Biochemist: The target is ribonuclease VapC, and the binder is a 63-residue minibinder.
Target sequence: MTVLIAGTSGLFSLFDADAPEHAACRKAVADASHLVVSPLVLAELDYLLSTRVGPQAAHAALGHVRDRAAVRRYAVPEIEPHLSAALVTMRRYPQIGLTDTMNVVMAAEYHTDAILTLDRRHFRMVRPLTGHTAFRLWPDDCQ
Starting design: MTIEELEALIEKYLEELFDVEDKGVFKKPSPEDKPKYEKEIEELHKKLADAYDALDKEIKKEA

Here is the predicted structure of the unmutated complex.
Amino acid sequence: MTVLIAGTSGLFSLFDADAPEHAACRKAVADASHLVVSPLVLAELDYLLSTRVGPQAAHAALGHVRDRAAVRRYAVPEIEPHLSAALVTMRRYPQIGLTDTMNVVMAAEYHTDAILTLDRRHFRMVRPLTGHTAFRLWPDDCQ
Amino acid sequence: MTIEELEALIEKYLEELFDVEDKGVFKKPSPEDKPKYEKEIEELHKKLADAYDALDKEIKKEA
């Protein structure tokens, strides 16, 4: 069972029932041991759901994350302890933003190469901070 | 019920809630179906509230 780091695009597809990737993202999350959702991803998710679907959807998605964190299926870790590693990583890869950088750092913290994302371009440019050679981009690489 | 059984029940209700939210929240339902989904969501929240209350009581027996 794999720890899965939530990218914003993959997590948004979990809450967009009309998305082509919705079923694959639901399965990927169900197959993971845990889903790690940084607070930065939550902020981006809230913005996207509020503007593209509506505030009721954004509220339901936050409730979904809260409820699964309460039963330890999801984790919403603090970001403060990781800011130094994030700055080092952003200097190495200046074209990626803070949210994607934090997901790279979280992958190292949780000893995983698996990220739930549809944004292959950004993660092709970045190597895991661990000994893994490349990120596995779920749902496509889920096996 | 044991703590483990109550946690499993809560997870089951959370998955059911997610399925209903797919139909009634994470996409726009027809006006005819919207009240049905709202009622189903309300009923699941009541079931979850009862299950959380039962879990809290069971955890407190260990104190």
């Amino acid at each position: 069972m794999t720890v899965l780091i939530a990218g914003t695009s993959g997590l948004f597809s979990l809450f967009d029932a009309d998305a082509p990737e919705h079923a694959a993202c639901r399965k990927a999350v169900a197959d993971a041991s845990h889903l790690v959702v940084s607070p930065l991803v939550l902020a981006e998710l809230d913005y996207l759901l509020s503007t593209r679907v509506g505030p009721q959807a954004a509220h339901a998605a936050l409730g979904h994350v809260r409820d699964r964190a309460a039963v330890r299926r999801y984790a919403v870790p603090e970001i403060e302890p990781h800011l130094s590693a994030a700055l080092v990583t952003m200097r190495r890869y200046p074209q990626i933003g803070l949210t994607d950088t934090m997901n790279v750092v979280m992958a190292a913290e949780y000893h995983t190469d698996a990220i739930l994302t549809l944004d292959r371009r950004h993660f092709r440019m970045v190597r895991p901070l661990t000994g893994h050679t490349a990120f596995r981009l779920w749902p496509d690489d889920c096996q | 019920m044991t703590i483990e059984e109550l946690e499993a029940l809560i997870e089951k209700y959370l998955e059911e809630l997610f399925d209903v939210e797919d139909k009634g929240v994470f996409k726009k339902p027809s006006p005819e179906d919207k009240p049905k989904y709202e009622k189903e969501i309300e009923e699941l929240h009541k079931k979850l509230a009862d299950a959380y209350d039962a879990l809290d009581k069971e955890i407190k027996k260990e104190a």
Every structure and every outcome discussed here is computed, and none has been measured. The reference is the best design so far, which for now is the starting design. What does E15Y do, in the binder's first helix?

Structural biologist: This variant is predicted to bind far worse, so the reference stays as it is. In the reference, binder Glu15 forms salt bridges with two target arginines, Arg26 and Arg68. With tyrosine there, the model settles on no reliable pose, so no new contacts can be read. A likely reason is the lost negative charge: tyrosine is bulky and neutral, and cannot pair with arginine as glutamate does.

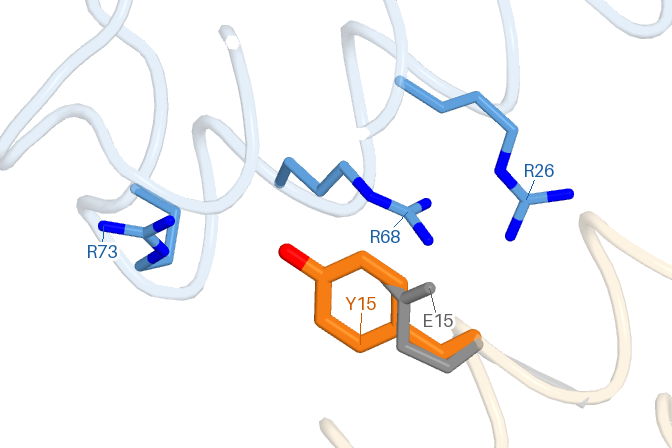
Close-up of E15Y laid onto the earlier design's pose, with the old side chain in gray, the new one in orange and target residues Arg26, Arg68 and Arg73 in blue. In every panel, a dashed line is a polar contact in that particular model; the text goes by what most predictions agree on, which may be fewer bonds.

Biochemist: Next door in the same helix, what about L14T?

Structural biologist: The mutation is predicted to be beneficial, by a plain margin, and the variant becomes the new reference. Binder Leu14 packs against target Asp67, and its backbone hydrogen-bonds to Arg68. Thr14 packs against both of those target residues instead. Perhaps a small, partly polar side chain suits these charged neighbors better than an oily one. Other contacts shift too: binder Glu7 gains a salt bridge with Arg72, Ile10 now packs on Val71, and Tyr52 hydrogen-bonds to Asp67, while Phe26 loses its contact with Ala61.

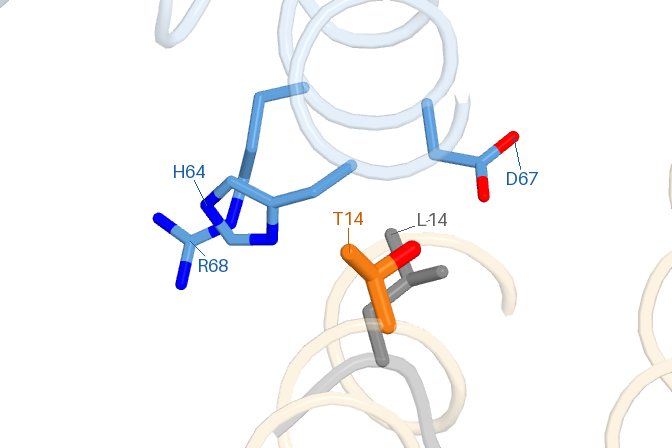
Close-up of L14T, with target residues His64, Asp67 and Arg68.

Biochemist: Now the second helix of the binder: K39R?

Structural biologist: It is predicted to be neutral, and the reference is kept. Neither Lys39 nor Arg39 holds a lasting contact with the target. The swap also keeps the positive charge, so a flat result is what one would expect from a position away from the interface.

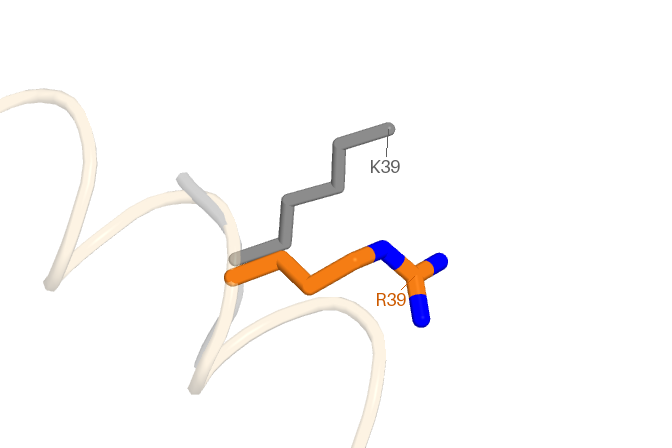
Close-up of K39R, where no target residue is close enough to be drawn.

Biochemist: Consider a pair in the first helix, F18G+V25L.

Structural biologist: Together they are predicted to be strongly deleterious, and the reference does not change. Before the change, binder Phe18 packs on target Leu14, Phe15, Arg26 and His64, and Val25 packs on Gln56 and Ala57. The double variant gives no pose worth trusting. Glycine has no side chain to replace the phenyl ring, which may well matter, but the two mutations came together and their shares cannot be separated.

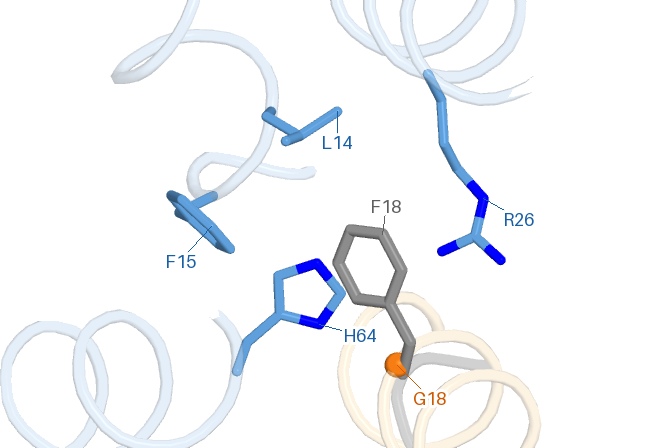
Close-up of F18G laid onto the earlier design's pose, with target residues Leu14, Phe15, Arg26 and His64.

Biochemist: And I10V+E21V, again both in the first helix?

Structural biologist: The modelled interaction gets much weaker, so this pair is dropped. Binder Ile10 packs on target Val71 in the reference, while Glu21 makes only a marginal contact with Ala60. The model finds no dependable placement for the double variant. The contacts don't explain so large a drop: isoleucine to valine is a small trim, and Glu21 was doing little. Which mutation is responsible stays open.

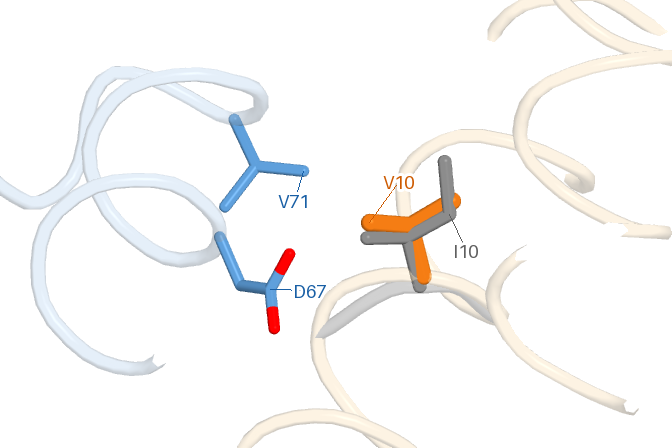
Close-up of I10V laid onto the earlier design's pose, with target residues Asp67 and Val71.

Biochemist: What happens with D22E, which keeps the charge but lengthens the side chain?

Structural biologist: This variant is predicted to bind far better, and it is the new reference. Binder Asp22 already has a hydrogen bond to target His22 and a salt bridge with Arg26. Glu22 keeps both and also packs against the same two residues. The extra length probably lets the acid lie more fully against them. Elsewhere, binder Phe26 regains its contact with Ala61.

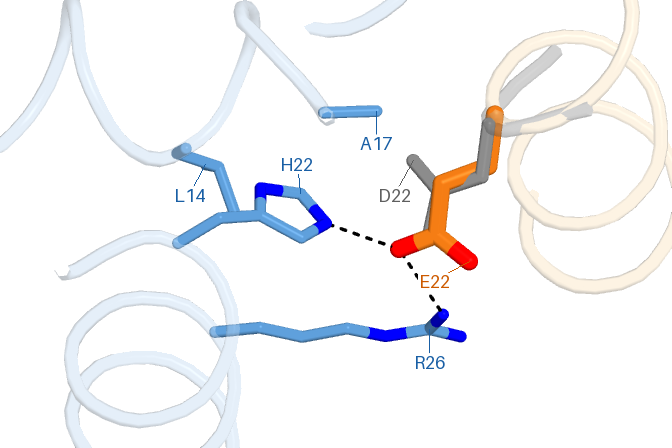
Close-up of D22E, with target residues Leu14, Ala17, His22 and Arg26.

Biochemist: Two aromatic positions change at once in F18W+F26L, the second of them in the loop after the first helix. What then?

Structural biologist: A large loss is predicted, and the reference stands. Binder Phe18 sits against target Leu14, Phe15, Arg26 and His64. Phe26 packs on Phe15, Ala57, Ala60 and Ala61, and its backbone hydrogen-bonds with that of Ala17. No trustworthy pose comes out for the double variant. Both mutations alter side chains with many contacts, so either or both could be at fault.

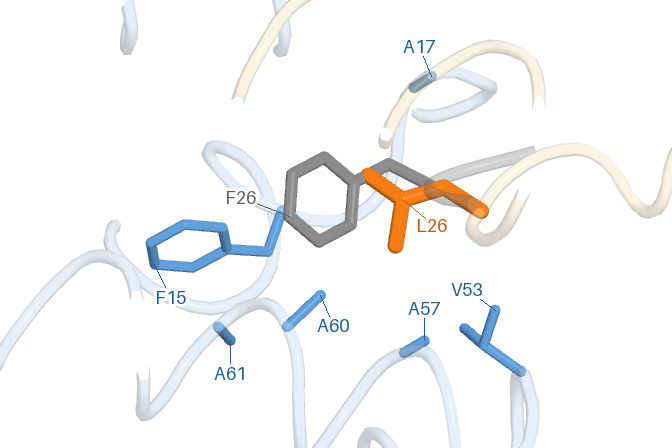
Close-up of F26L, with target residues Phe15, Ala17, Val53, Ala57, Ala60 and Ala61.

Biochemist: How does D19Y fare, back in the first helix?

Structural biologist: It is predicted to be deleterious, though not among the largest drops, and it is not carried forward. Binder Asp19 forms a salt bridge with target Arg26; Tyr19 has no stable contact with the target at all. The simplest reading is that a neutral ring cannot replace the acid's charge pairing with arginine.

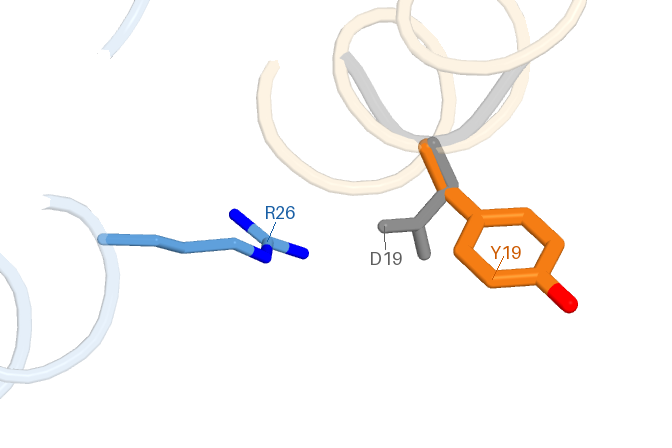
Close-up of D19Y, with target residue Arg26.

Biochemist: In the second helix, Y52F removes only a hydroxyl. Does it matter?

Structural biologist: Hardly at all in the predictions: the variant comes out level with the reference, which is retained. Binder Tyr52 hydrogen-bonds to target Asp67 and packs on Asp67 and Ala70. Phe52 loses the hydrogen bond but keeps the packing. Nearby, binder Thr14 gives up its packing on Asp67 and Arg68 and gains a hydrogen bond to Arg68. The ring's packing may therefore count for more here than the hydroxyl.

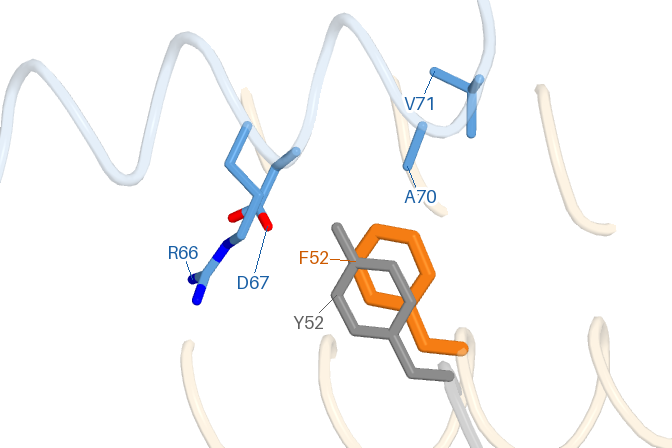
Close-up of Y52F, with target residues Arg66, Asp67, Ala70 and Val71.

Biochemist: Take F26L by itself, then.

Structural biologist: On its own, the mutation is predicted to be strongly deleterious, and the reference is unchanged. Leu26 still packs on target Phe15 and Ala57 and keeps the backbone hydrogen bond with Ala17, but it loses Ala60 and Ala61. Binder Glu11 also stops packing on Arg73, and Glu22 on Arg26, while Glu21 picks up Ala60. Leucine is oily too, so the likely shortfall is the size of the flat aromatic ring. This shows that F26L alone is enough for a large predicted loss, though it leaves F18W's part in the earlier pair unknown.

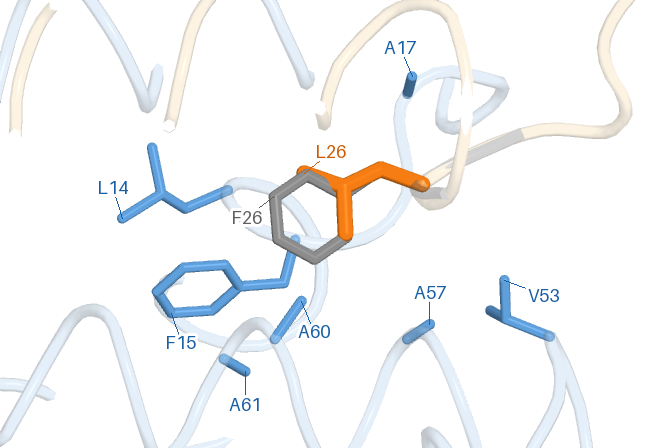
Close-up of F26L, with target residues Leu14, Phe15, Ala17, Val53, Ala57, Ala60 and Ala61.

Biochemist: E22Q keeps nearly the same shape but drops the charge. What is the outcome?

Structural biologist: The modelled interaction gets weaker, by a plain margin, and Glu22 stays. Gln22 keeps the hydrogen bond to target His22 and adds one to the backbone of Phe15, but the salt bridge with Arg26 is gone, as is the packing on His22 and Arg26. Two binder contacts with Ala17 also disappear: the backbone hydrogen bond from Phe26 and the packing of Lys27. The lost charge is the probable cause, since size barely changes.

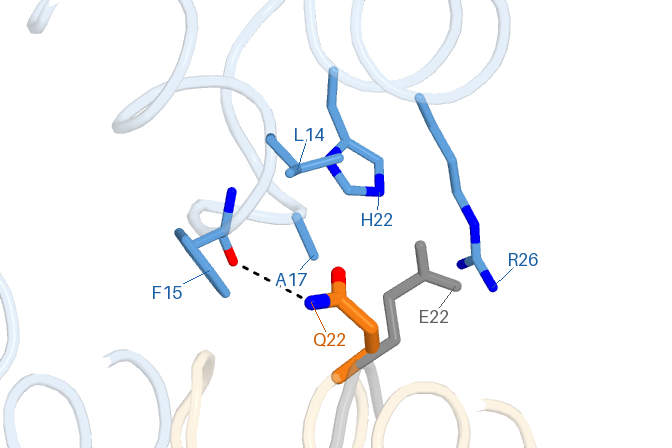
Close-up of E22Q, with target residues Leu14, Phe15, Ala17, His22 and Arg26.

Biochemist: What if the small Val25, near the end of the first helix, becomes much larger with V25W?

Structural biologist: That variant is predicted to bind worse, and the reference holds. Binder Val25 packs on target Gln56 and Ala57; Trp25 touches Gln56 and Ala60 instead. Binder Glu21 gains packing on Ala60, but Glu22 loses its packing on Arg26. Tryptophan's bulk may be too much for this spot, disturbing neighbors that were already well placed.

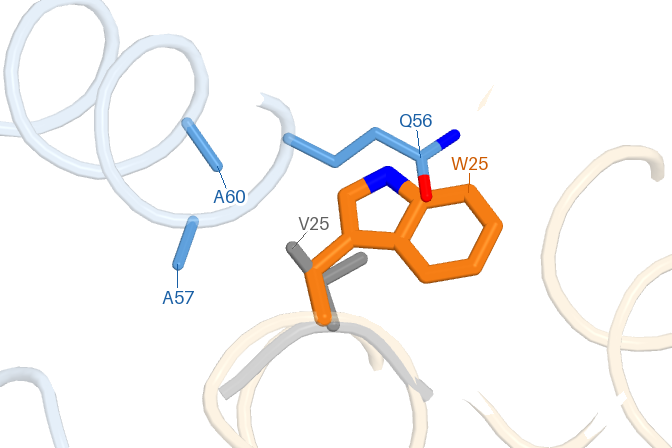
Close-up of V25W, with target residues Gln56, Ala57 and Ala60.

Biochemist: Phe18 has so far changed only alongside other residues. What does F18L do alone?

Structural biologist: Predicted binding drops sharply, so Phe18 is kept. Leu18 still packs on target Arg26 and His64 but no longer reaches Leu14 or Phe15. As at position 26, a smaller side chain without a ring seems unable to cover the same surface.

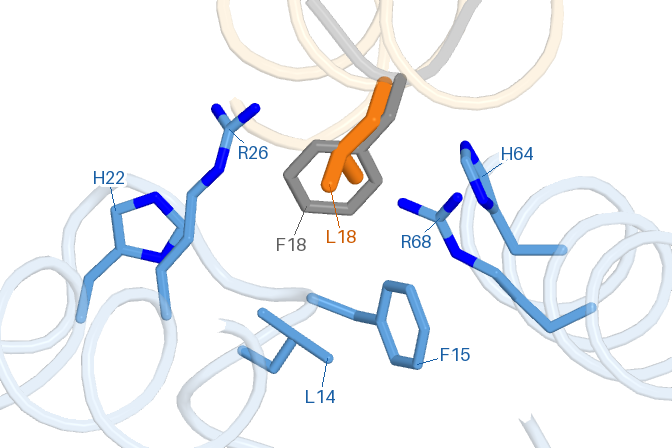
Close-up of F18L, with target residues Leu14, Phe15, His22, Arg26, His64 and Arg68.

Biochemist: Position 15 again, this time with the charge reversed: E15K?

Structural biologist: The mutation is predicted to be deleterious, by a plain margin, and is set aside. In the current reference, binder Glu15 forms a salt bridge with target Arg68. Lys15 makes only marginal contact with that arginine, and two positive charges should repel each other. Binder Glu11 picks up a salt bridge with Arg68, yet that does not make up the predicted loss.

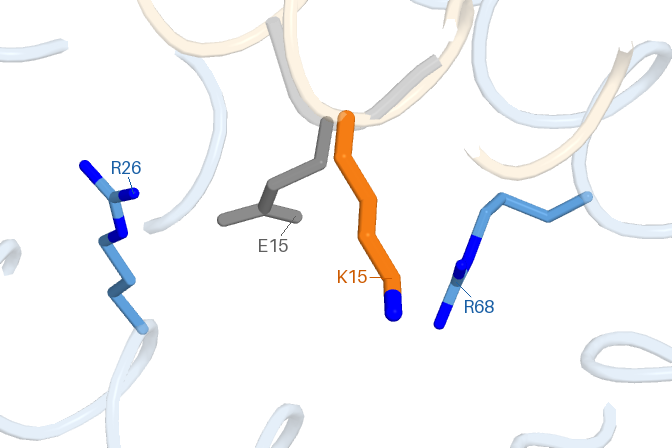
Close-up of E15K, with target residues Arg26 and Arg68.

Biochemist: Next is another pair, F18Y+E21D.

Structural biologist: The pair is predicted to bind far worse, and the reference remains. Phe18 has the broad packing already described, on target Leu14, Phe15, Arg26 and His64, while Glu21 only grazes Ala60. The variant yields no pose firm enough to interpret. Tyrosine would place a polar hydroxyl on a ring that packs partly on oily residues, which could hurt, but the shares of the two mutations are not resolved.

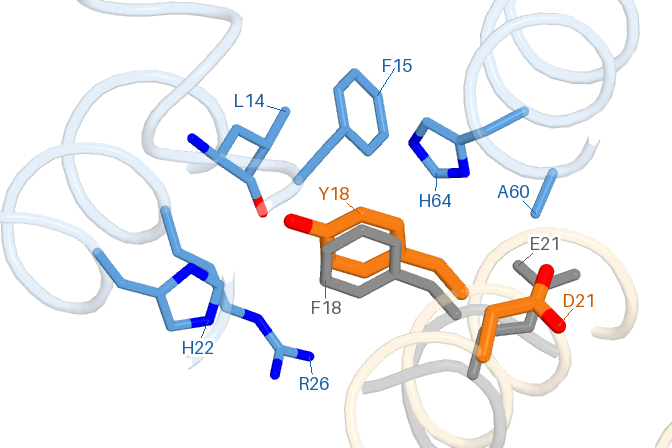
Close-up of F18Y+E21D laid onto the earlier design's pose, with target residues Leu14, Phe15, His22, Arg26, Ala60 and His64.

Biochemist: And E22T, a shorter, uncharged side chain at position 22?

Structural biologist: Strongly deleterious, according to the predictions, and Glu22 is retained. Thr22 makes only faint contact with target Ala17, His22 and Arg26; the hydrogen bond, the salt bridge and the packing of Glu22 are all gone. Threonine lacks both the charge and the length, which fits a larger predicted loss than with glutamine, which lacks only the charge.

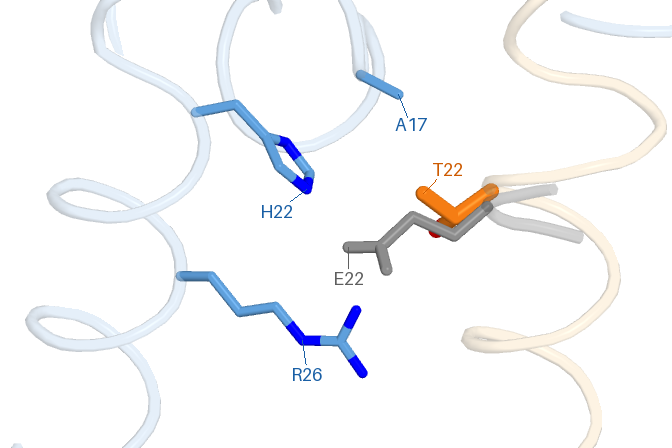
Close-up of E22T, with target residues Ala17, His22 and Arg26.

Biochemist: Now T14N+E22Y, also in the first helix?

Structural biologist: A large loss is predicted here too, and neither mutation is carried forward. The reference has binder Thr14 packing on target Asp67 and Arg68, and Glu22 engaging His22 and Arg26. The model offers no convincing pose for the double variant. Losing the acid at position 22 is a plausible contributor, given the glutamine and threonine results, but T14N has not been seen alone.

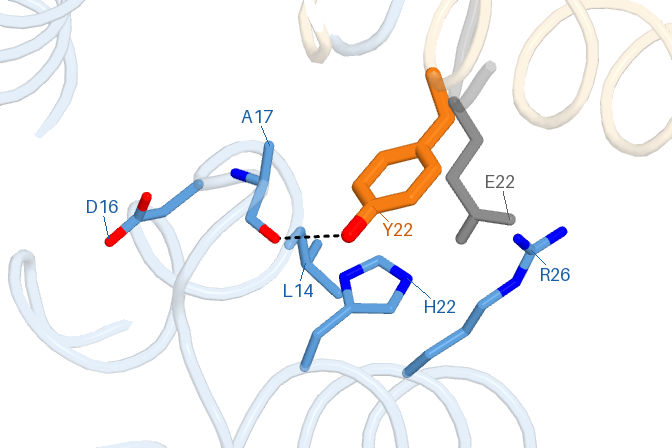
Close-up of E22Y, with target residues Leu14, Asp16, Ala17, His22 and Arg26.

Biochemist: What about E15D+E21R, which shortens one acid and turns another into a base?

Structural biologist: The pair is predicted to be beneficial, by a plain margin, and becomes the new reference. Asp15 keeps the salt bridge with target Arg68. Arg21 packs on Ala60, and its side chain hydrogen-bonds to that residue's backbone, where Glu21 had only a marginal contact. The new contacts are all at position 21, perhaps because arginine is longer, but with no single variant to separate them, the gain belongs to the pair.

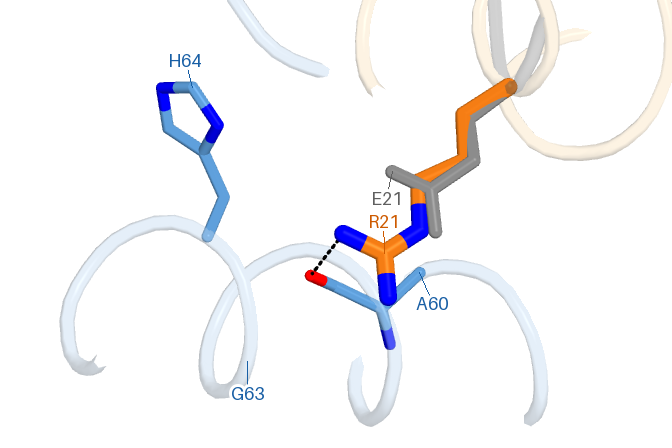
Close-up of E21R, with target residues Ala60, Gly63 and His64.

Biochemist: And I3V, near the start of the first helix?

Structural biologist: No real change is predicted, so the reference is kept. Neither Ile3 nor Val3 has a lasting contact with the target, and the two side chains are both oily and similar in size.

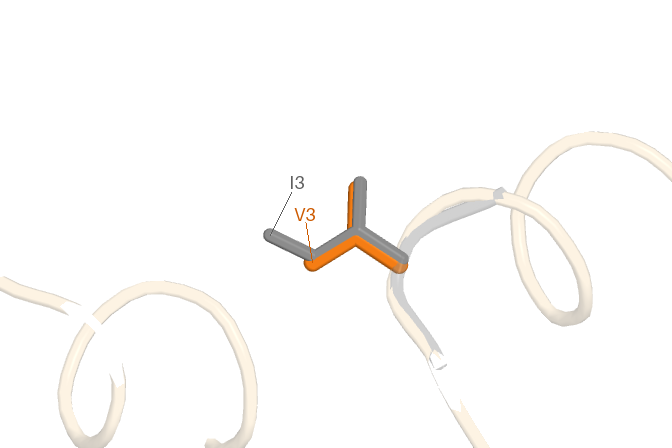
Close-up of I3V, where no target residue is close enough to be drawn.

Biochemist: Which design is the overall best, and what does it carry?

Structural biologist: It is the reference as it now stands, the starting design with L14T+D22E+E15D+E21R, and it is predicted to bind far better than the start.
Final design: MTIEELEALIEKYTDELFDVREKGVFKKPSPEDKPKYEKEIEELHKKLADAYDALDKEIKKEA

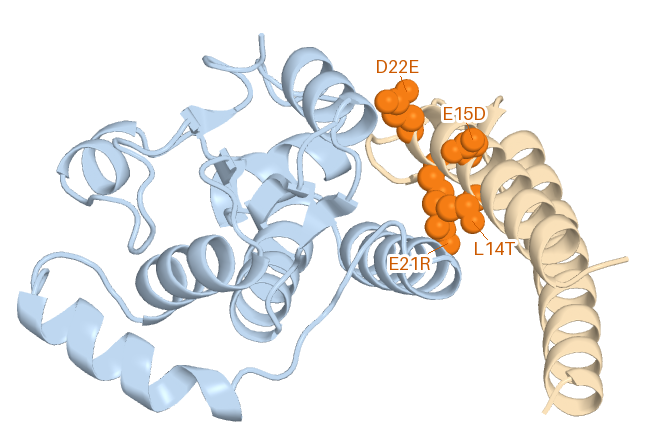
The whole final complex, with the target in pale blue, the binder in pale orange and the side chains that differ from the start as orange spheres.

Biochemist: So what does this target want from a binder?

Structural biologist: The predictions favor a first helix that presents acids to the target's arginines and aromatic rings to its oily patch. Position 22 is the clearest case. Glutamate is preferred there, because aspartate, glutamine and threonine are all predicted to be weaker, which points to both charge and length. Position 19 favors aspartate over tyrosine, facing target Arg26. Position 15 needs an acid for Arg68: tyrosine and lysine are both predicted to hurt, while aspartate is tolerated at least alongside E21R.

Phenylalanine is favored at positions 18 and 26, where it covers target Leu14 and Phe15 in one case and Phe15 and the alanines at 57, 60 and 61 in the other. Leucine alone is predicted to cost a great deal at either site. Glycine, tryptophan and tyrosine at 18 appear only in poorly ranked pairs, so their own effects are uncertain.

At position 25, valine is favored over the much bulkier tryptophan; leucine was seen only in a pair. Position 14 prefers threonine to leucine beside Asp67 and Arg68. Arginine at 21 looks promising against Ala60, though its gain is shared with E15D. Ile10 packs on Val71, but its replacement by valine was never separated from E21V. At position 52 an aromatic ring seems to be enough, with or without the hydroxyl. Positions 3 and 39 make no lasting contact and accept the similar residues tried.

What the predictions advise against is removing or reversing the acids that face Arg26 and Arg68, trimming the two phenylalanines, or forcing a large ring in at position 25.